The target is a STAS/SEC14 domain-containing protein from unclassified Maricaulis.

Target sequence: MSSVIPAREPNNLVREVFSGPLNRDTLVTRIDGLIDKLGQARCFLIDLSDCDFELTAGEFMAVIDTWFERLGTTAPTALIFHPENHRDQAMLFETKGFLLGSRLKTFTSEKEAASWLEERCSLSSPEQLRI

Starting binder: VNFGFSLKELGEKFQEVLKEIQEIFKKNPGIFGAELKIKNLKKMWEITKDNLEKLSRALRFARRLRDYLRKR

Predicted structure:
Amino acid sequence: MSSVIPAREPNNLVREVFSGPLNRDTLVTRIDGLIDKLGQARCFLIDLSDCDFELTAGEFMAVIDTWFERLGTTAPTALIFHPENHRDQAMLFETKGFLLGSRLKTFTSEKEAASWLEERCSLSSPEQLRI
Amino acid sequence: VNFGFSLKELGEKFQEVLKEIQEIFKKNPGIFGAELKIKNLKKMWEITKDNLEKLSRALRFARRLRDYLRKR
Repeated sequence: MSSVIPAREPNNLVREVFSGPLNRDTLVTRIDGLIDKLGQARCFLIDLSDCDFELTAGEFMAVIDTWFERLGTTAPTALIFHPENHRDQAMLFETKGFLLGSRLKTFTSEKEAASWLEERCSLSSPEQLRI
Repeated sequence: VNFGFSLKELGEKFQEVLKEIQEIFKKNPGIFGAELKIKNLKKMWEITKDNLEKLSRALRFARRLRDYLRKR
């Protein structure tokens, strides 16, 4: 086996880092990119901490709705947000996830996010959560 | 943690936190997504008010939001 991560490996984890200025259209495009990488993914670890969200609260809620519509609510999902700049976005995301019964939680630490996922993902080993 | 709290007590605590958040937003109308956050908290109340475990989780969430807003 040449690599555990770039193929359909038993890890079933999607890891992505989003960065830079993002609006509604670019966020939807990134969501579609996650679908393309889904394969047999059962968990998501998405780092959004370096994003600059250039959208209204209504637009951000629409992006959140698109997220759950296209990726579902059953896969354990850890989203990493900036501790100071993204508290509002994290709270909107987590609130909607709560309302939908989603297995989603937000974090400001990659270490905590990975630890939370380790408990909830059927991964082959803890090394699958390393970035 | 809700050790020793009844459903009635947790419900009262949730409503107190909701009122505190509403007052913060009234004083700061430019906060990102304030109206949506209130709407979502009210929906959260409606789906949790009759279940101790769910209401406890909702209360913890509401307190996190309140504490964040107080630090601003």

All structures and binding effects described here are computed predictions, not measurements.

Relative to the starting binder, N40L with F61I makes a poorer predicted binder. In the parent, binder N40 on helix 2 rests against target T95 and L99, while binder F61 on helix 3 covers target M91, E94 and T95. The variant cannot be placed reliably on the target. A smaller, branched isoleucine may cover that patch less well than the ring, but either edit could be responsible. Neither is kept.

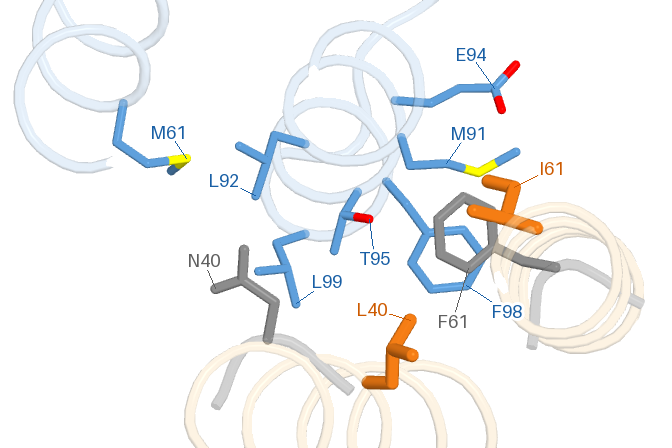
N40L and F61I on the parent's pose near target M91, E94, T95 and L99, with old side chains gray, new ones orange and target residues blue. Dashes in these pictures mark polar contacts in a single prediction; the text goes by what most predictions agree on, which may be fewer bonds.

Against the same parent, F32S with R57W is predicted to leave the binder worse off. Binder F32 reaches from a loop to target T56, A57, D88, Q89 and L92, and binder R57 lies against target F98. No dependable bound structure emerges. Serine probably leaves much of the ring's space empty, although the bulky tryptophan could also contribute. Both edits are dropped.

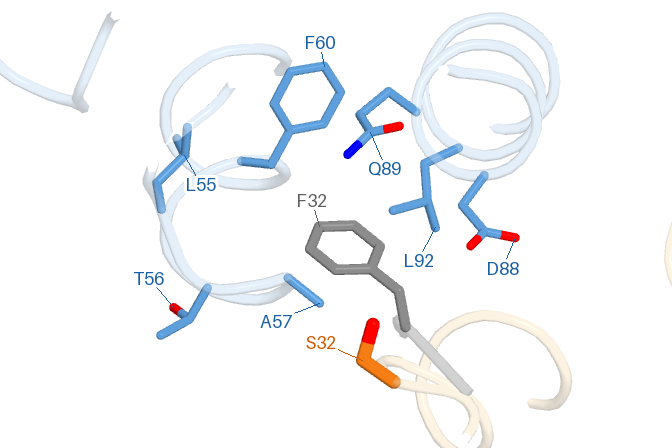
F32S on the parent's pose, among target T56, A57, D88, Q89 and L92.

After F32Y and R72F, the predicted affinity is lower. Binder R72, at the end of the chain, has no consistent target partner in the parent, so suspicion falls more naturally on binder position 32. Tyrosine adds a hydroxyl, which is costly to bury without a hydrogen bond. That remains a guess, since the edits come together and the variant's placement is uncertain. The starting binder stays the parent.

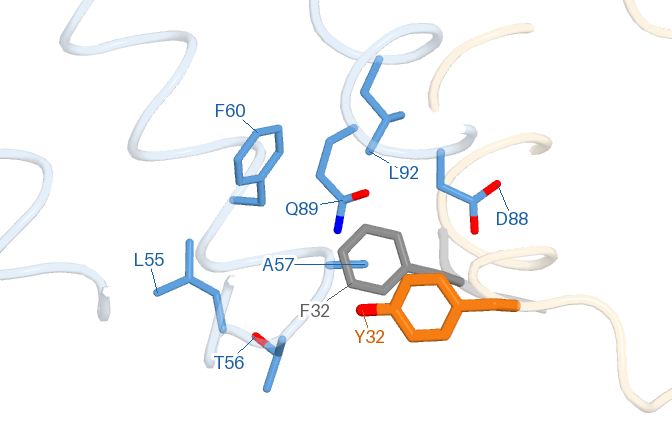
F32Y with target L55, T56, A57, F60 and L92.

Introduced together, N40M and K43E are a predicted improvement for binding. Binder M40 keeps the asparagine's contacts with target T95 and L99 and also reaches M61, L92 and K96. A long, flexible, nonpolar side chain plausibly suits this largely greasy patch. Binder E43 leans on target L99 just as the lysine did. Elsewhere, binder R72 gains a salt bridge to target D88, while binder K37 loses its packing against that aspartate. The contacts point toward methionine, but its effect is not isolated. Both edits go into the new parent.

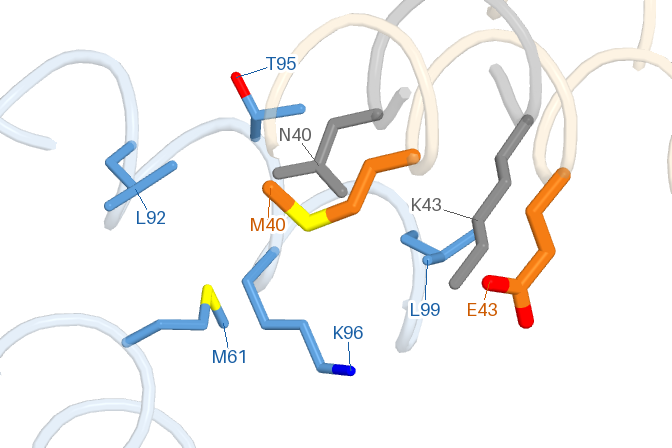
N40M and K43E with target M61, L92, T95, K96 and L99.

In the M40E, K71S design, predicted recognition of the target is far poorer. The parent's M40 nestles among target M61, L92, T95, K96 and L99, whereas its K71 only grazes target R87. There is no trustworthy pose for the variant. Putting a carboxylate among those nonpolar groups may cost more than the nearby lysine can repay, though the serine could matter too. The parent is unchanged.

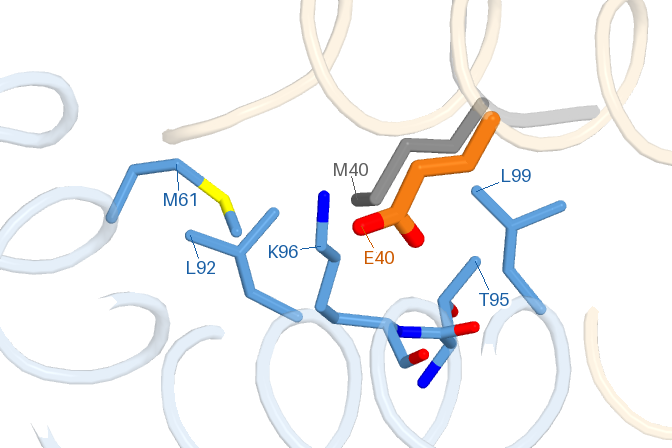
M40E on the parent's pose, beside target M61, L92, K96 and L99.

Relative to the parent, M40Y makes a much poorer predicted binder. This edit stands alone, so the loss belongs to binder position 40. Methionine can bend to fit between target M61 and the helix carrying L92 through L99, and a wide, rigid ring probably cannot. The model settles on no convincing complex, so crowding is only an inference. M40 stays.

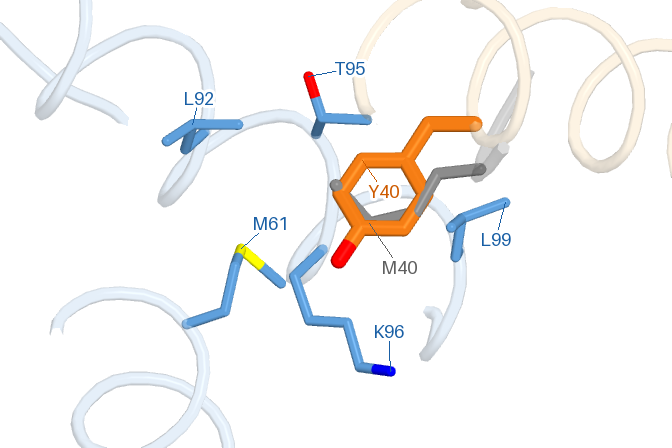
M40Y with target M61, L92, T95, K96 and L99.

Against the parent, K37R is predicted to give a far better binder. Binder K37, on helix 2, forms a salt bridge with target D88 and lies against M91 and L92. Arginine gives up that packing, keeps the salt bridge and adds a hydrogen bond to the D88 backbone. Its guanidinium group can donate hydrogen bonds in several directions, and holding both side chain and backbone likely anchors the helix more precisely. Binder A58 also picks up contact with target F98. K37R is carried forward.

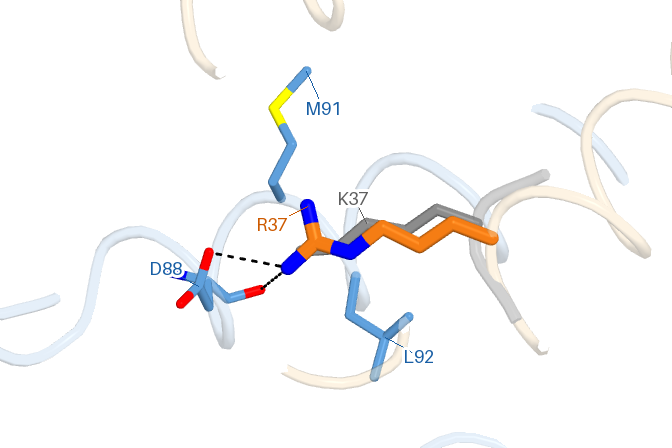
K37R with target D88, M91 and L92.

After M40R and F61N, the computed affinity is much lower. The parent's M40 touches target M61, T95, K96 and L99, and its F61 sits against target E94, T95 and F98. The variant has no reliable binding position. Arginine might be repelled by target K96, and asparagine offers much less packing surface than a ring, so either edit could hurt. Both are discarded.

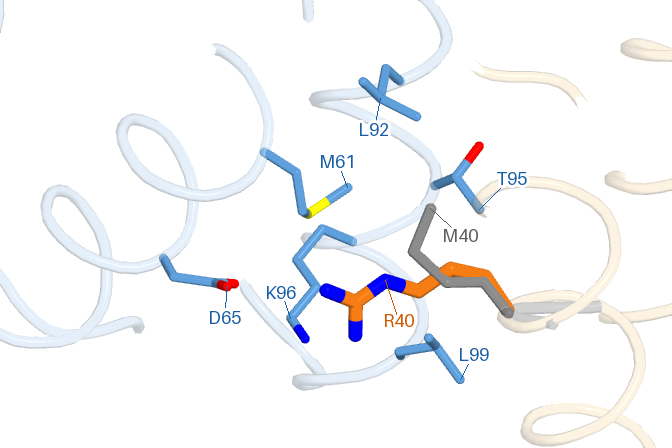
M40R on the parent's pose, near target M61, D65, T95, K96 and L99.

Introduced into the parent, M40D is a neutral change for predicted binding. Binder D40 still touches target T95 and L99, loses M61, and swaps packing against K96 for a salt bridge. Around it, binder R37, T48 and Y68 gain packing with target L92, F98 and D88, respectively. Binder L36 lets go of target A57, and binder F61 of target E94 and F98. The gains and losses seem to cancel.

So a negative charge can be accommodated here. The contacts don't establish why the glutamate design fares so differently, as it has a longer side chain, a second edit and an earlier parent. With no net gain, M40 stays.

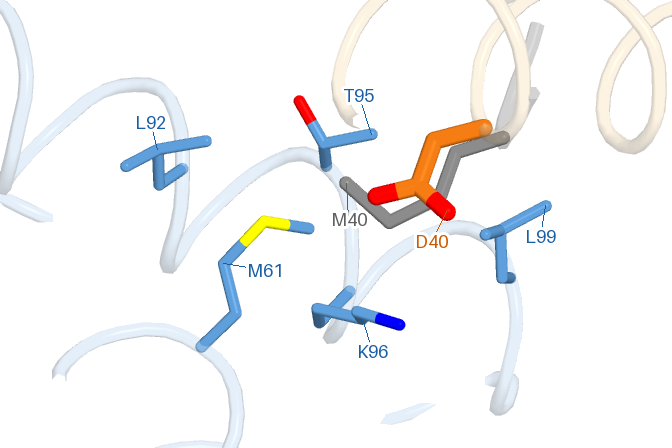
M40D with target M61, T95, K96 and L99.

In the Y68I design, modelled recognition of the target is far poorer. Binder Y68, on helix 3, lies against target R87 and M91 and hydrogen bonds to the D88 side chain and the backbone of R87 and D88. Isoleucine manages only a backbone hydrogen bond with R87. The binder also shifts, separating its F32 from target T56 and its L36 from target A57. This suggests that tyrosine's reach and hydroxyl help position the whole interface. Y68 is retained.

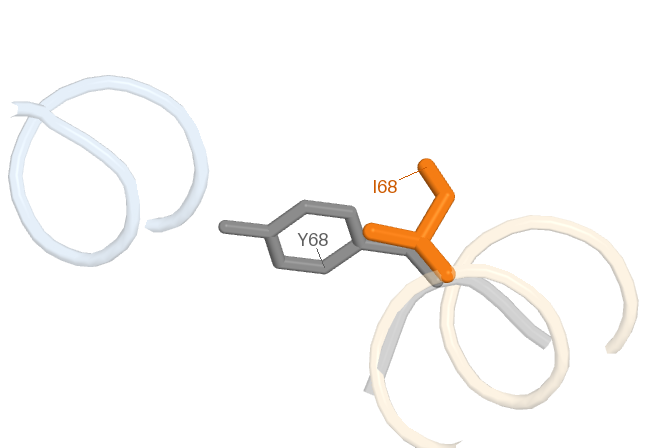
Y68I, with the parent binder laid onto the variant's pose.

Relative to the parent, A58D with R64N makes a far weaker predicted binder. Binder A58 sits against target F98, and binder R64 forms a salt bridge with target E94. Aspartate would bring a charge up to an aromatic ring, while the short, neutral asparagine cannot preserve the ion pair. Both are plausible costs, but there is no credible pose to check them against. Neither edit is kept.

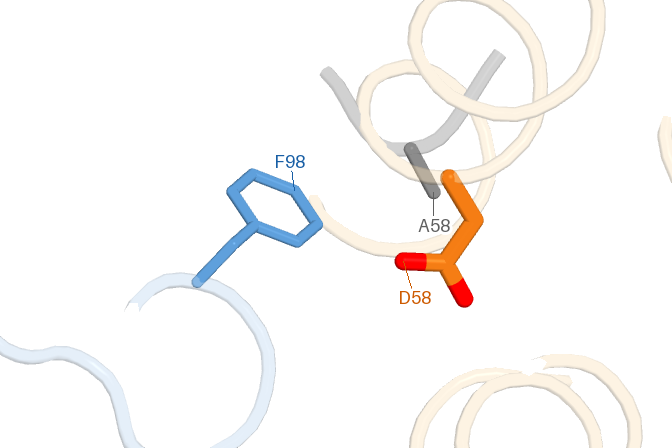
A58D with target F98.

Against the parent, Y68R is predicted to leave the binder much poorer. Arginine is long and could in principle pair with target D88, yet the variant finds no well-defined place on the target. Repulsion from target R87 may contribute. Taken with Y68I, the simpler inference is that this site favors tyrosine's combination of ring packing and hydrogen bonding. The parent stands.

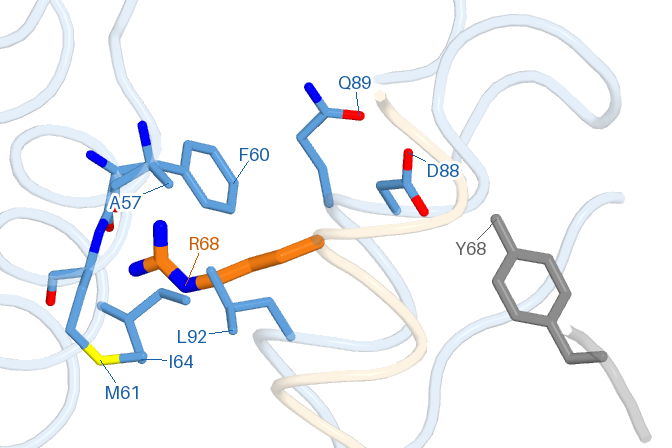
Y68R on the parent's pose, with target A57, F60, D88, Q89 and L92.

After L65E and R72H, the expected affinity is far lower. In the parent, binder L65 makes a nonpolar contact with target M91, and binder R72 pairs with target D88. Glutamate is probably a poor neighbor for that methionine, and a mostly uncharged histidine is unlikely to maintain the salt bridge. The bound arrangement is unresolved and the effects cannot be separated. Both edits are dropped.

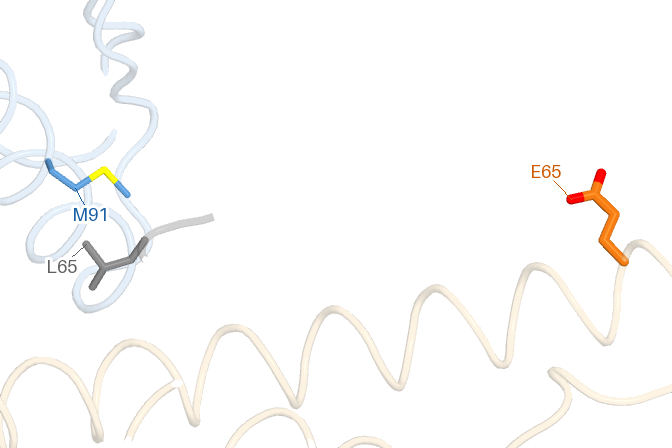
L65E on the parent's pose, beside target M91.

Introduced together, I47F and F61L are a large predicted setback for binding. Binder I47 only brushes target L99, while binder F61 meets target E94, T95 and F98. The new phenylalanine may be too bulky, or leucine may be a poor substitute for a flat ring. The modelled complex is too uncertain to say which, and neither edit goes forward.

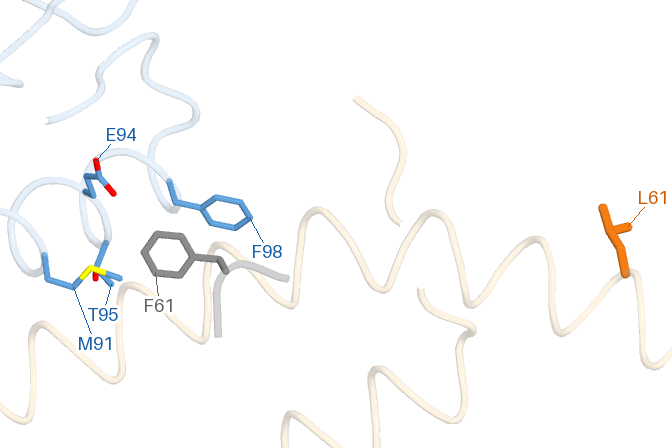
F61L on the parent's pose, with target M91, E94, T95 and F98.

In the F61H design, predicted recognition of the target is better. Binder H61 keeps packing against target E94 and T95, loses F98 and adds a hydrogen bond to T95. Binder T48 and Y68 gain packing with target F98 and D88, respectively, while binder F32 loses target F60. Histidine is flat like phenylalanine but polar, which seems to suit a surface made of glutamate and threonine. A preference for a ring also fits the isoleucine, asparagine and leucine designs, though each carries another edit. F61H joins the parent.

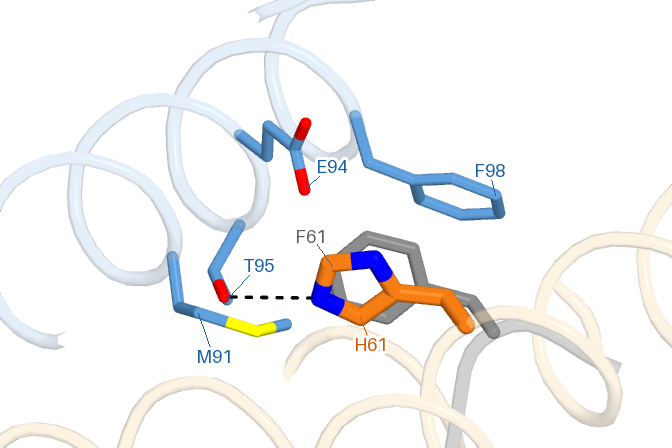
F61H with target M91, E94, T95 and F98.

Relative to this parent, F32W with R64W makes a roughly equivalent predicted binder. Binder W32 keeps the contacts with target T56, A57, D88 and L92, adds F60 and Q89, and hydrogen bonds to the L55 backbone. Binder W64 lies against target M91 and E94, giving up the E94 salt bridge but also removing a positive charge near target R87. Binder L36 gains target L92, while binder R37 loses its hydrogen bond to the target D88 backbone. The extra packing may simply offset the lost polar interactions. The parent is retained.

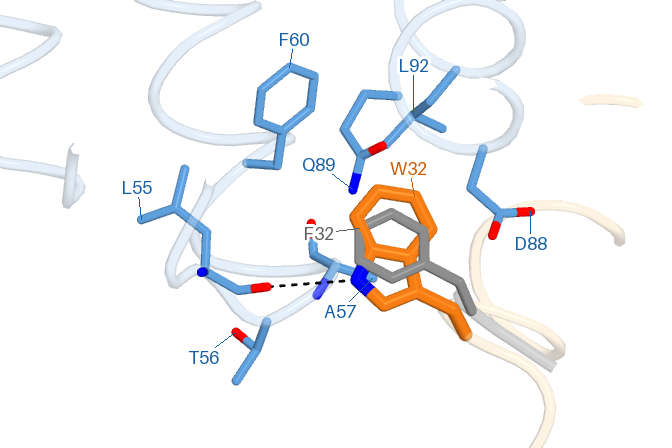
F32W with target L55, T56, A57, F60, Q89 and L92.

Against the parent, G33Y with T48V is predicted to give a far poorer binder. Binder G33, in the loop beside F32, just skims target A57, and binder T48 touches target F98. Glycine allows close approach and unusual backbone angles, so tyrosine could crowd the target or distort the loop. Valine is the milder change, but with paired edits and no dependable pose it cannot be cleared. Neither is kept.

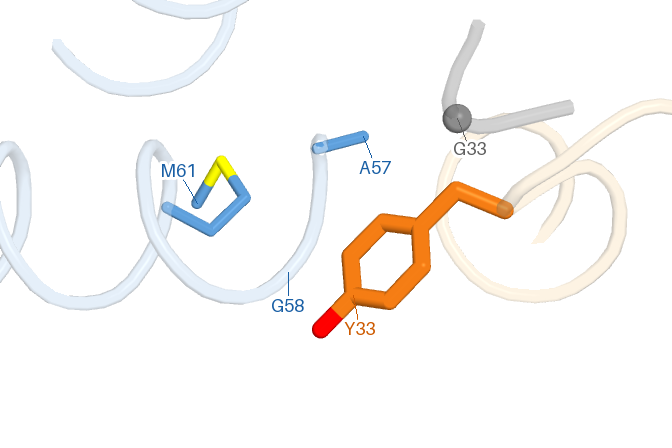
G33Y with target A57, G58 and M61.

After N28D and L36E, the predicted affinity is higher. Binder position 28, in a loop, makes no lasting target contact before or after. Binder E36 keeps the leucine's contact with target A57 and also reaches M61, while binder R37 gains packing against target L92. Glutamate's methylene groups can provide such packing, but neither new charge forms a salt bridge to the target, so the contacts explain little of the gain. Both edits are carried forward.

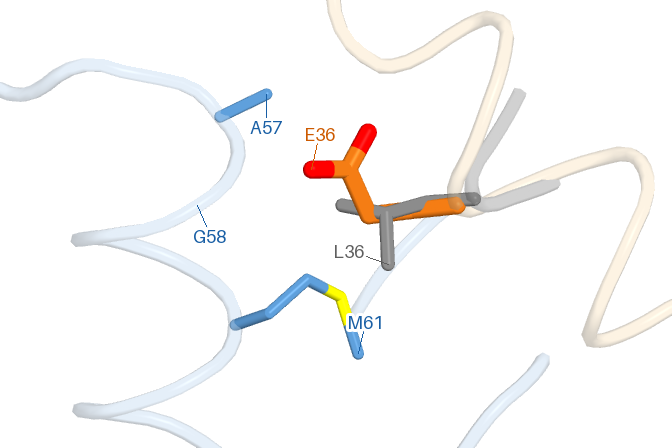
L36E with target A57, G58 and M61.

The best design overall carries N28D, L36E, K37R, N40M, K43E and F61H. It is predicted to bind far better than the starting binder, with a confidently modelled interface.

Final binder: VNFGFSLKELGEKFQEVLKEIQEIFKKDPGIFGAEERIKMLKEMWEITKDNLEKLSRALRHARRLRDYLRKR

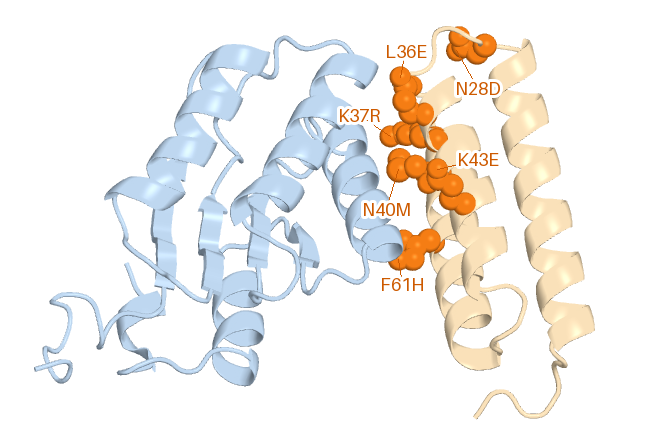
The final complex, with the target pale blue, the binder pale orange and side chains that differ from the start as orange spheres.

For this target, the predictions favor a binder that combines precise hydrogen bonding around target D88 with packing along the helix through M91, L92, T95, F98 and L99. The clearest preferences, each supported by single edits, are arginine at binder 37 to grip target D88, tyrosine at binder 68 against target R87, D88 and M91, and histidine at binder 61 beside target E94. In the final model that histidine touches target E94 and F98 without the T95 hydrogen bond, so a compact polar ring is a safer lesson than that particular bond.

At binder 40, the predictions favor flexible methionine, or equally aspartate paired with target K96, and strongly disfavor tyrosine. Evidence from paired edits is softer. It supports phenylalanine or tryptophan at binder 32, glycine at 33, and the combination of aspartate at 28 with glutamate at 36. It also favors keeping binder A58 and L65 nonpolar against target F98 and M91, and a long or large side chain at binder 64 to reach target E94. The changes to avoid are removing the rings at binder 32, 61 or 68, putting a bulky ring at 33 or 40, and placing an acid against target F98 or M91.